An arginine on one of the target's helices is the landmark of this site: in the starting model, the antibody's CDR-H2 loop meets it with a salt bridge, a backbone hydrogen bond and nonpolar packing. The target is a chemosensory protein from Ditrysia, and the binder is an antibody Fv. All structures and binding outcomes here are computed predictions, and none comes from a lab measurement.

Target: MKFIIVLALVAVALARPDDSHYDSKYDDFNVDEIIGNERLLKAYAHCFIGDGKCTPEGNDFKKWIPESTASSCGKCTPKQKILVAKTIKAIQTKLPTEYETLNKQIDPEGKYGDDLQKFLSEFGN

Starting Fv: VH: EVQLVQSGAEVKKPGSSVKVSCKASGGSDSVLTDSWVRQAPGQGLEWMGGIVFLDEEPNYAQKFQGRVTITADESTSTAYMELSSLRSEDTAVYYCARGTVFEHFKWSWGQGTLVTVSS VL: NFMLTQPHSVSESPGKTVTISCTRSSGSIKKYFLYWYQQRPGSAPTTVIYREEPLSSGVPDRFSGSIDSSSNSASLTISGLKTEDEADYYCQSGDSSGIPGVFGGGTKLTVL

Computed backbone of the complex, before any changes:
């Protein structure tokens, strides 16, 4: 009885879907094209804010933002950390109004500001 | 890789309009940008206009402003270019070009649509 | 508004290297991405340089792109020329509209 219960709990834990990382197909997202084009960058920023149109892929990124903010991109693949950091840094630098709007939505109490700046300095270059 | 199929060749009279369609198929990538480029016989590529799907705001080359309308229908993955008040010098091959969400301006090109304007 | 100026034609022998220039008339060529297209007779154009860098696949390593800010120009360089490289080559760039909309006049490459 006890061994069966323990094996069942271990099997359930081992059989859970591994959501340790976001879908790796997004590793190939061309962030440099977006950050080099203010029109595209602004369109994605408004998708993330919620007052602009999103592609299906943009909707996936939008869903990541609250979780990634709380975890310093904890579920990001190594490539995704770089593209996320470069994108946020570009919005912060080139689109300060959109950045402030998005930041207020995601982190209204400023809980993650220091962690975000560390993340951007490590991955956003 | 996405494949672009354009509507067939057309013969038009001066003063009329033409509407060329461009449908994406065979790929899973979201279409993000559309551009329209023409090439008159023996001449170079000439940009007519384009659209970024996210903001749906078209840009037109000054030469075509007022005569060209570019639209897109996301539900059918189809873009359209309509050129009005046709003249004989509008005889050209008309290309659509599309970028995806992963490579916004690394264009895939349609096969071209010959539009002949003659009396 | 701006223009991209290319030489009308260039020629070179197989195995040699050719450079095709593209000069921007106003605004910094470095501010906006620049693209190069190859067009063979009777065919649609194909992209050979995406931004300032060669494509990672489908384009031979002997194709390269570069930017020279001092002359406000870009260059497409093709080394080890082959007869199959004979084509028209166009540069393209954009402006603040966010769509790369201006083409150069095109360069006819002849491989003799």
């Amino acid at each position: 009885m006890k061994f069966i219960i323990v094996l069942a709990l271990v099997a359930v834990a081992l059989a859970r879907p591994d959501d340790s990382h976001y879908d790796s197909k997004y590793d190939d997202f061309n962030v440099d094209e977006i950050i080099g084009n203010e029109r595209l960058l602004k369109a994605y920023a408004h998708c993330f804010i919620g007052d602009g149109k999103c592609t299906p892929e943009g909707n996936d990124f939008k869903k990541w933002i609250p979780e990634s903010t709380a975890s310093s991109c904890g579920k990001c693949t190594p490539k995704q950390k770089i593209l996320v950091a470069k994108t946020i840094k570009a919005i912060q630098t080139k689109l300060p109004t959109e950045y402030e709007t998005l930041n207020k939505q995601i982190d209204p109490e400023g809980k993650y500001g220091d962690d975000l700046q560390k993340f951007l300095s490590e991955f956003g270059n | 890789e996405v494949q672009l199929v354009q509507s067939g060749a057309e013969v038009k009279k001066p003063g009329s309009s033409v509407k060329v369609s461009c449908k994406a198929s065979g790929g899973s990538d979201s279409v993000l940008t559309d551009s329209w480029v023409r090439q008159a016989p023996g001449q170079g590529l000439e940009w007519m206009g384009g659209i970024v799907f996210l903001d749906e705001e078209p840009n037109y080359a000054q030469k075509f402003q007022g005569r060209v309308t570019i639209t897109a229908d996301e539900s059918t993955s189809t873009a359209y270019m309509e050129l009005s008040s046709l003249r004989s010098e509008d005889t050209a091959v008309y290309y659509c070009a599309r970028g995806t969400v992963f490579e916004h301006f690394k264009w895939s090109w349609g096969q071209g649509t010959l539009v002949t304007v003659s009396s | 508004n701006f223009m991209l100026t290319q030489p009308h034609s260039v020629s070179e022998s197989p195995g040699k290297t050719v450079t095709i220039s593209c000069t921007r008339s106003s605004g910094s060529i470095k501010k906006y991405f620049l693209y190069w297209y190859q067009q063979r007779p009777g065919s649609a154009p194909t992209t050979v340089i995406y931004r300032e860098e060669p494509l990672s696949s489908g384009v031979p390593d002997r194709f390269s792109g570069s930017i020279d800010s001092s002359s406000n120009s870009a260059s497409l360089t093709i080394s080890g020329l082959k007869t199959e490289d004979e084509a028209d080559y166009y540069c393209q760039s954009g402006d603040s509209s966010g769509i790369p909309g201006v083409f150069g006049g095109g360069t006819k490459l002849t491989v003799l």

Numbering runs sequentially along each chain rather than following an antibody scheme. Each variant is built on, and compared with, the best design so far, called the template.

## Variant 1: light R51V

Predicted binding is much weaker with light R51V. Light Arg51, in CDR-L2, has no stable contact with the target, yet with valine there the Fv cannot be placed reliably. The contacts don't explain the loss.

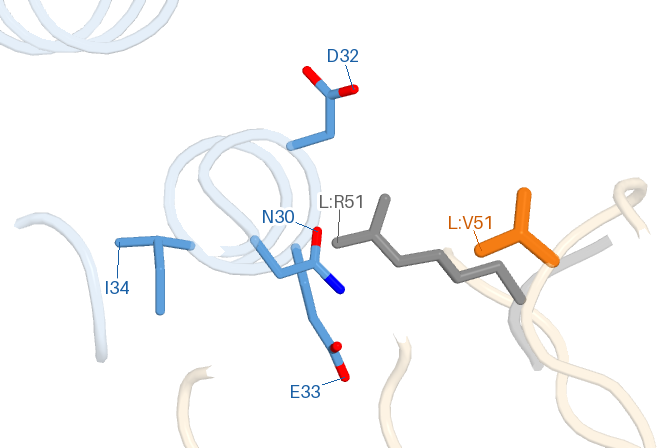
Light R51V near target Asn30, Asp32, Glu33 and Ile34, with the old side chain in gray, the new one in orange and target residues in blue. In every panel, a dashed line is a polar contact in that particular model; the discussion ignores those that don't recur across predictions.

## Variant 2: heavy D55Y + light R51Y

Heavy D55Y + light R51Y underperforms in silico. Heavy Asp55 in CDR-H2 forms a salt bridge with target Arg39. Tyrosine instead lies against target Arg39, Leu40 and Ala43 and hydrogen-bonds to the Leu40 backbone. Meanwhile, heavy Val52 loses its packing and heavy Glu56 loses its salt bridge to target Lys53.

The ring may be a poor trade for those charge pairs. However, light position 51 could also contribute, even though neither arginine nor tyrosine holds a target contact there.

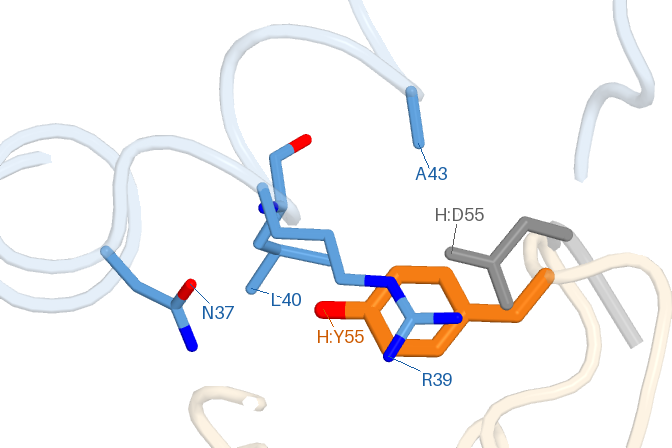
Heavy D55Y with target Asn37, Arg39, Leu40 and Ala43.

## Variant 3: heavy L32G + light G98Y

The pair heavy L32G + light G98Y comes out far behind in the prediction. In the template, heavy Leu32 in CDR-H1 rests against target Tyr44, and light Gly98 in CDR-L3 makes a backbone hydrogen bond to target Asn37. The variant has no dependable binding arrangement. Removing the leucine could leave a hydrophobic gap, and tyrosine could crowd the light loop, but the effects can't be separated.

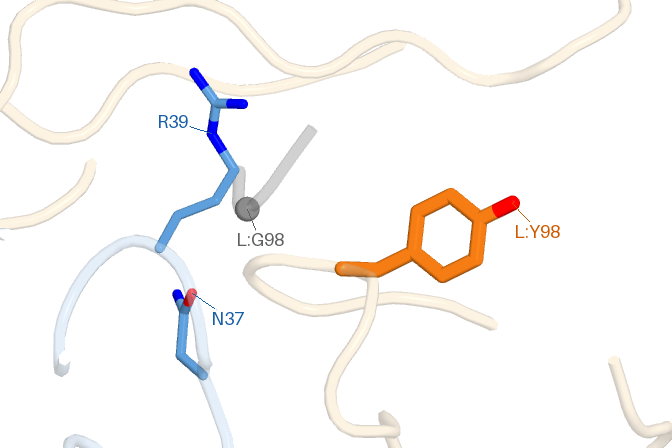
Light G98Y beside target Asn37 and Arg39.

## Variant 4: heavy T33I + heavy P58R

With heavy T33I + heavy P58R, predicted binding is stronger. Heavy Thr33 in CDR-H1 has no lasting target contact, whereas isoleucine reaches target Leu40, which heavy Val52 stops touching. Heavy position 58 in CDR-H2 stays off the target as either proline or arginine. A nonpolar partner for the leucine is a plausible benefit, though neither swap is tested alone. Both enter the template.

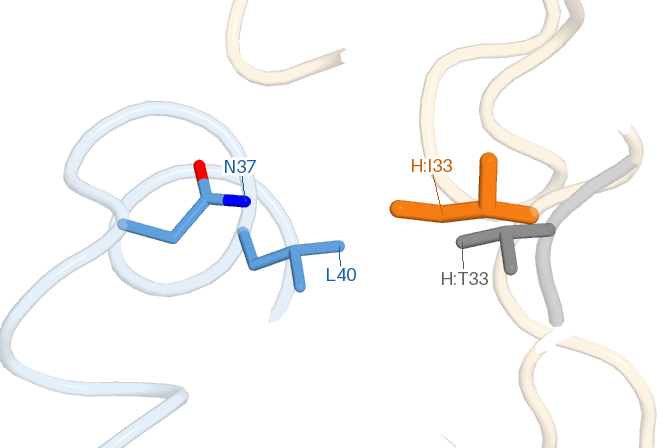
Heavy T33I with target Asn37 and Leu40.

## Variant 5: heavy L32D

Heavy L32D underperforms in silico by a wide margin. Where leucine sits against target Tyr44, aspartate only grazes target Leu40, Tyr44 and Thr55. The Fv shifts, and heavy Ser30, Val101 and Phe105 all give up contacts. This largely hydrophobic patch probably cannot repay the cost of stripping water from a carboxylate. The result also fits variant 3, where glycine removes the same nonpolar side chain.

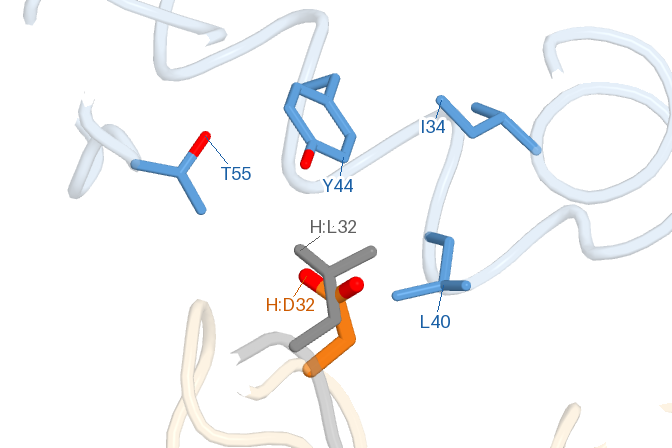
Heavy L32D among target Ile34, Leu40, Tyr44 and Thr55.

## Variant 6: heavy V52T + light Y50F

Combining heavy V52T + light Y50F makes predicted binding much weaker. Heavy Val52 leans on target Arg39, while threonine contacts target Leu40 instead. Heavy Glu57 and Asn59 lose their hydrogen bonds to that arginine, although heavy Glu57 now packs against it, and heavy Glu56 stops packing against target Lys53.

Light framework position 50 touches target Glu33 with or without its hydroxyl. The disturbed CDR-H2 network looks the likelier cause, but the light swap isn't ruled out.

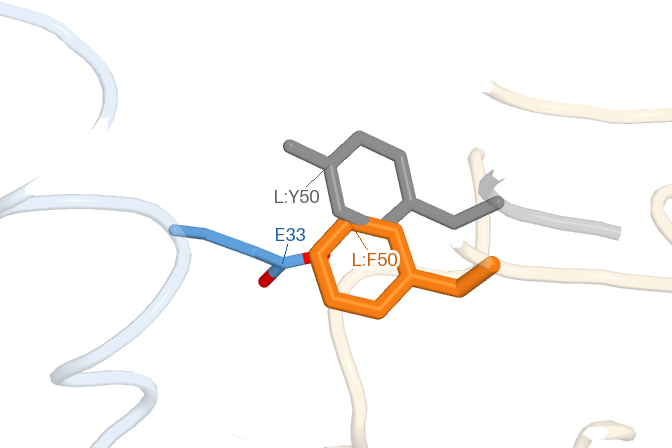
Light Y50F next to target Glu33.

## Variant 7: light F33Q

Light F33Q comes out ahead in the prediction and joins the template. At this CDR-L1 position, both phenylalanine and glutamine merely brush target Asn37, so the contacts offer no clear reason. An amide may suit this polar rim better than an aromatic ring.

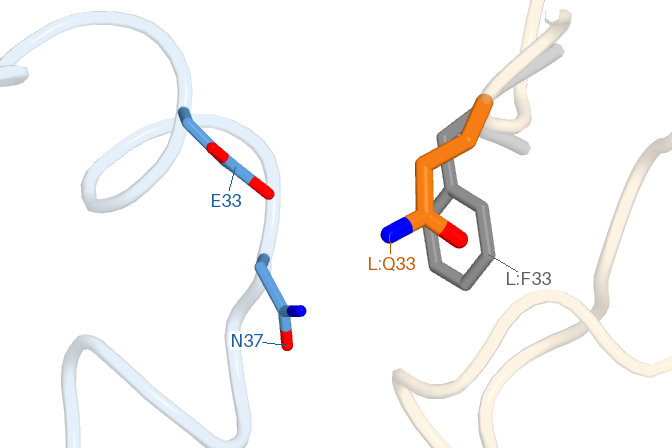
Light F33Q with target Glu33 and Asn37.

## Variant 8: heavy D29N + heavy S30K

Predicted binding weakens with heavy D29N + heavy S30K, both in CDR-H1. Heavy position 29 trades a glancing contact with target Glu57 for packing against target Pro56. Heavy Ser30 touches target Thr55 and hydrogen-bonds to target Glu57, but lysine hardly reaches that glutamate, and heavy Val101 loses it too. Opposite charges yield no salt bridge here, and the small serine probably fits better.

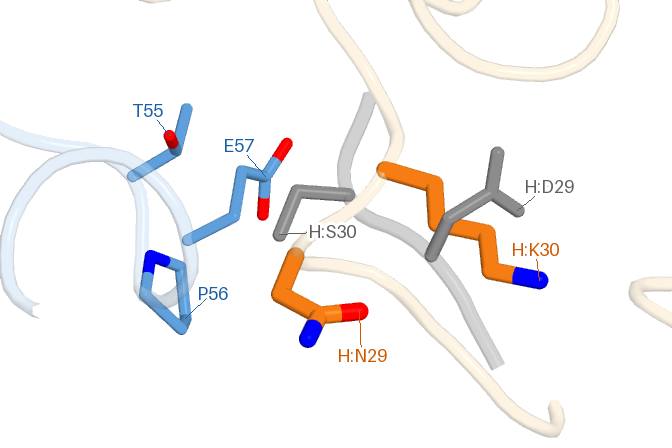
Heavy D29N + heavy S30K with target Thr55, Pro56 and Glu57.

## Variant 9: heavy F53E + heavy F105L

Heavy F53E + heavy F105L comes out roughly level in the prediction, so the template is unchanged. The backbone hydrogen bond from heavy Phe53 in CDR-H2 to target Lys53 fades to a faint contact with glutamate. In CDR-H3, heavy Phe105 lies against target Asn30 and Glu33, while leucine keeps the Glu33 packing and makes a backbone hydrogen bond to it. Both swaps may be tolerated, or their effects may cancel.

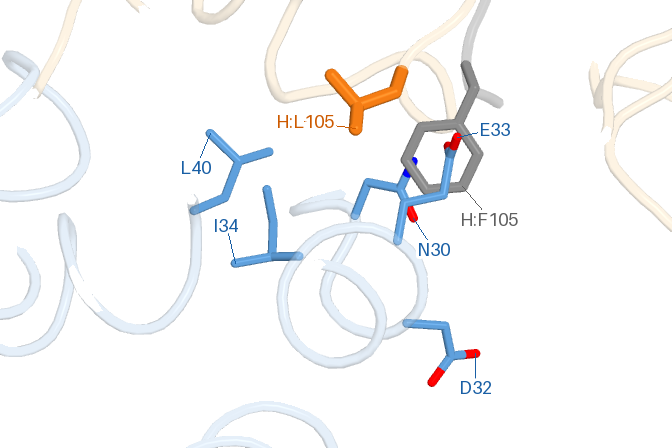
Heavy F105L with target Asn30, Asp32, Glu33, Ile34 and Leu40.

## Variant 10: heavy L54S

The single swap heavy L54S underperforms in silico. Heavy Leu54 in CDR-H2 nestles among target Ala43, Tyr44, Cys54 and Thr55, whereas serine only skims target Ala43 and Lys53. Heavy Glu56 also loses its packing and salt bridge with that lysine. Added packing by heavy Ile33 and Phe53 doesn't compensate, suggesting that this spot needs more nonpolar bulk than serine offers.

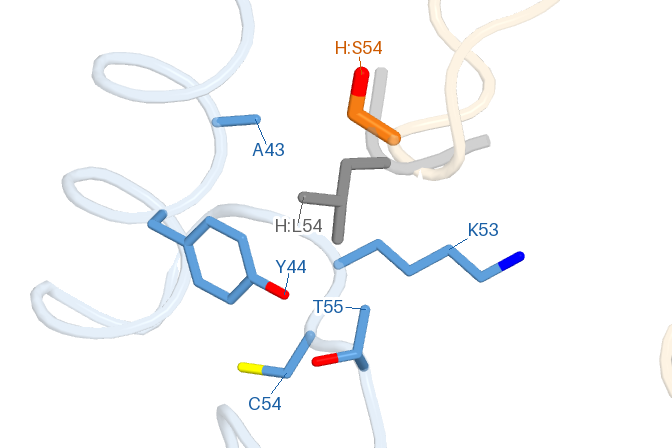
Heavy L54S among target Ala43, Tyr44, Lys53, Cys54 and Thr55.

## Variant 11: heavy F53M + heavy G99T

Heavy F53M + heavy G99T outperforms the template in silico, and both swaps are carried forward. Methionine retains the backbone hydrogen bond to target Lys53. In CDR-H3, heavy Thr99 just reaches target Glu33, where glycine has no stable contact.

Further along that loop, heavy Glu103 gains a backbone hydrogen bond to target Asn30. Heavy His104 now rests against the same asparagine and hydrogen-bonds to the backbone of target Asp28. Replacing a flexible glycine may steady the loop, but neither swap can take sole credit.

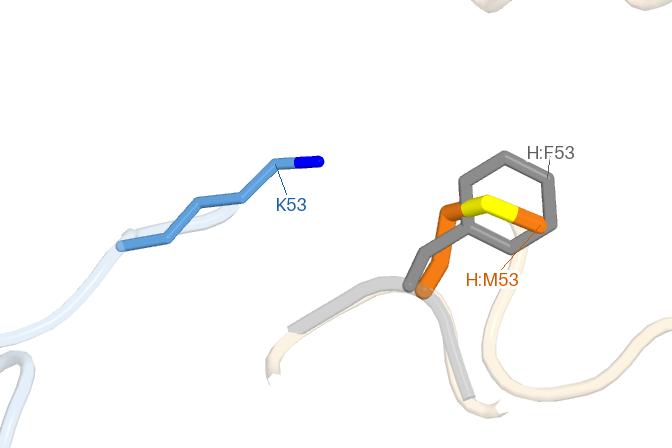
Heavy F53M beside target Lys53.

## Variant 12: heavy F102D

Heavy F102D falls behind in the prediction. The CDR-H3 phenylalanine spans target Tyr26, Asp28, Phe29 and Glu57, while aspartate keeps no regular contact. Heavy Phe105 picks up target Asn30, but heavy Val101 loses its backbone hydrogen bond there, and heavy Leu32 and Glu56 shed some packing. Aspartate likely both forfeits aromatic packing and is repelled by the nearby acids.

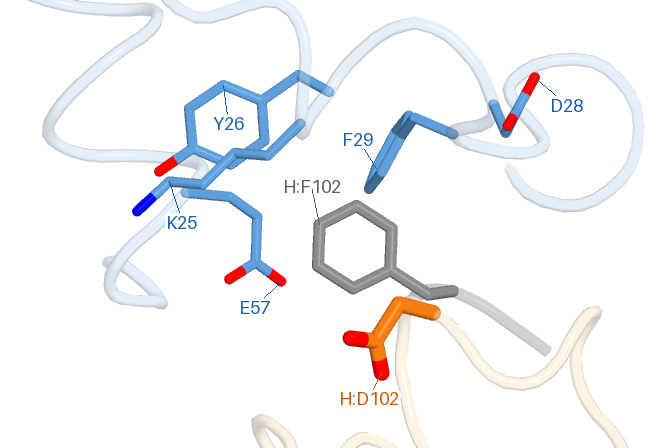
Heavy F102D with target Lys25, Tyr26, Asp28, Phe29 and Glu57.

## Variant 13: light Q33F + light G94Y

Light Q33F + light G94Y gives weaker predicted binding. Light Gln33 only grazes target Asn37, while the restored phenylalanine meets target Glu33 and Gly36. In CDR-L3, light Tyr94 hydrogen-bonds to the target Gly36 backbone, replacing a glycine with no steady contact.

However, heavy His104 loses target Asn30, and heavy Phe105 loses its backbone hydrogen bond to target Glu33. The light chain's gains may come at CDR-H3's expense, and variant 7 already favors glutamine at light position 33.

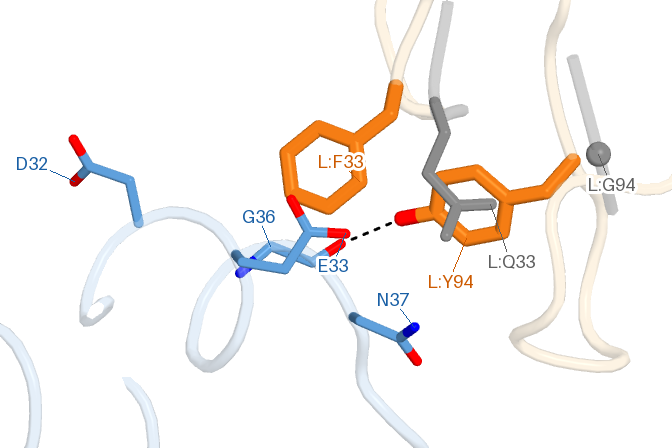
Light Q33F + light G94Y with target Asp32, Glu33, Gly36 and Asn37.

## Variant 14: heavy V52Y + heavy F105H

In silico, heavy V52Y + heavy F105H underperforms. Heavy Tyr52 covers target Leu40 as well as the Arg39 that valine touches, but heavy Glu57 and light Ser97 lose their backbone hydrogen bonds to that arginine. Heavy His105 gives up phenylalanine's contacts with target Asp32 and Glu33. Either loss could outweigh a new backbone hydrogen bond from heavy Thr100 to target Asn30.

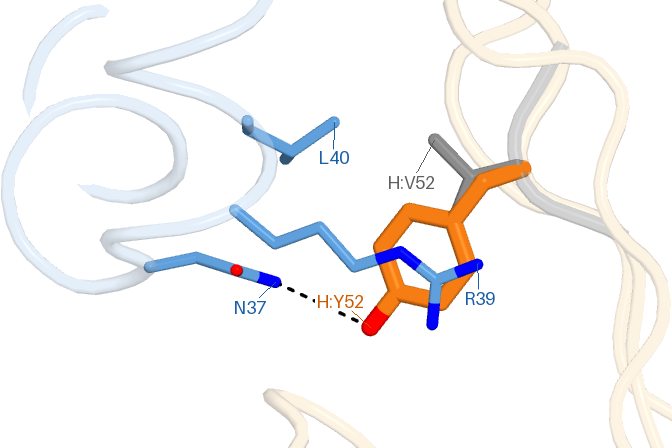
Heavy V52Y with target Asn37, Arg39 and Leu40.

## What the predictions favor

The best design is variant 11, which carries heavy T33I + F53M + P58R + G99T and light F33Q. Its predicted binding is much stronger than the starting Fv's, and its interface is modelled with confidence.

Final Fv: VH: EVQLVQSGAEVKKPGSSVKVSCKASGGSDSVLIDSWVRQAPGQGLEWMGGIVMLDEERNYAQKFQGRVTITADESTSTAYMELSSLRSEDTAVYYCARTTVFEHFKWSWGQGTLVTVSS VL: NFMLTQPHSVSESPGKTVTISCTRSSGSIKKYQLYWYQQRPGSAPTTVIYREEPLSSGVPDRFSGSIDSSSNSASLTISGLKTEDEADYYCQSGDSSGIPGVFGGGTKLTVL

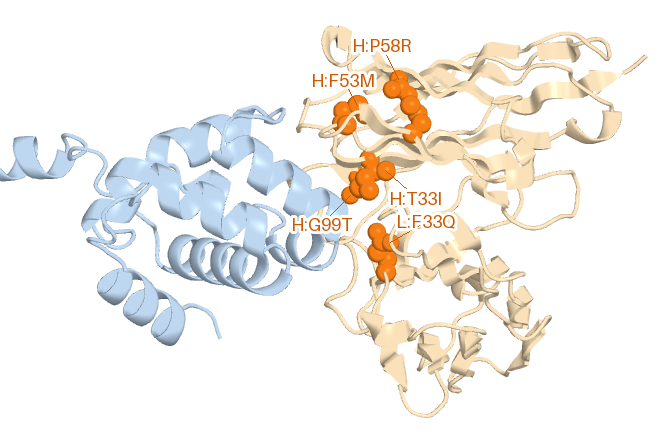
The whole final complex, with the target in pale blue, the binder in pale orange and side chains that differ from the start as orange spheres.

The predictions favor hydrophobic anchors on the heavy chain: leucines at 32 and 54 around target Tyr44, and phenylalanine at 102 against target Tyr26 and Phe29. Single swaps support each of these, as they do glutamine over phenylalanine at light 33.

Paired swaps give softer evidence for the rest. They point to a nonpolar heavy Ile33 on target Leu40, a small hydrogen-bonding heavy Ser30 at target Glu57, and acidic heavy Asp55 with compact Val52 at target Arg39. Heavy Glu56 supplies a matching charge for target Lys53, and heavy position 105 seems to accept phenylalanine or leucine against target Glu33.

By these predictions, avoid small polar or acidic side chains at the anchors, and avoid bulky additions that cost existing hydrogen bonds or salt bridges, especially around target Arg39. Light Arg51 is also best kept, despite having no steady contact of its own.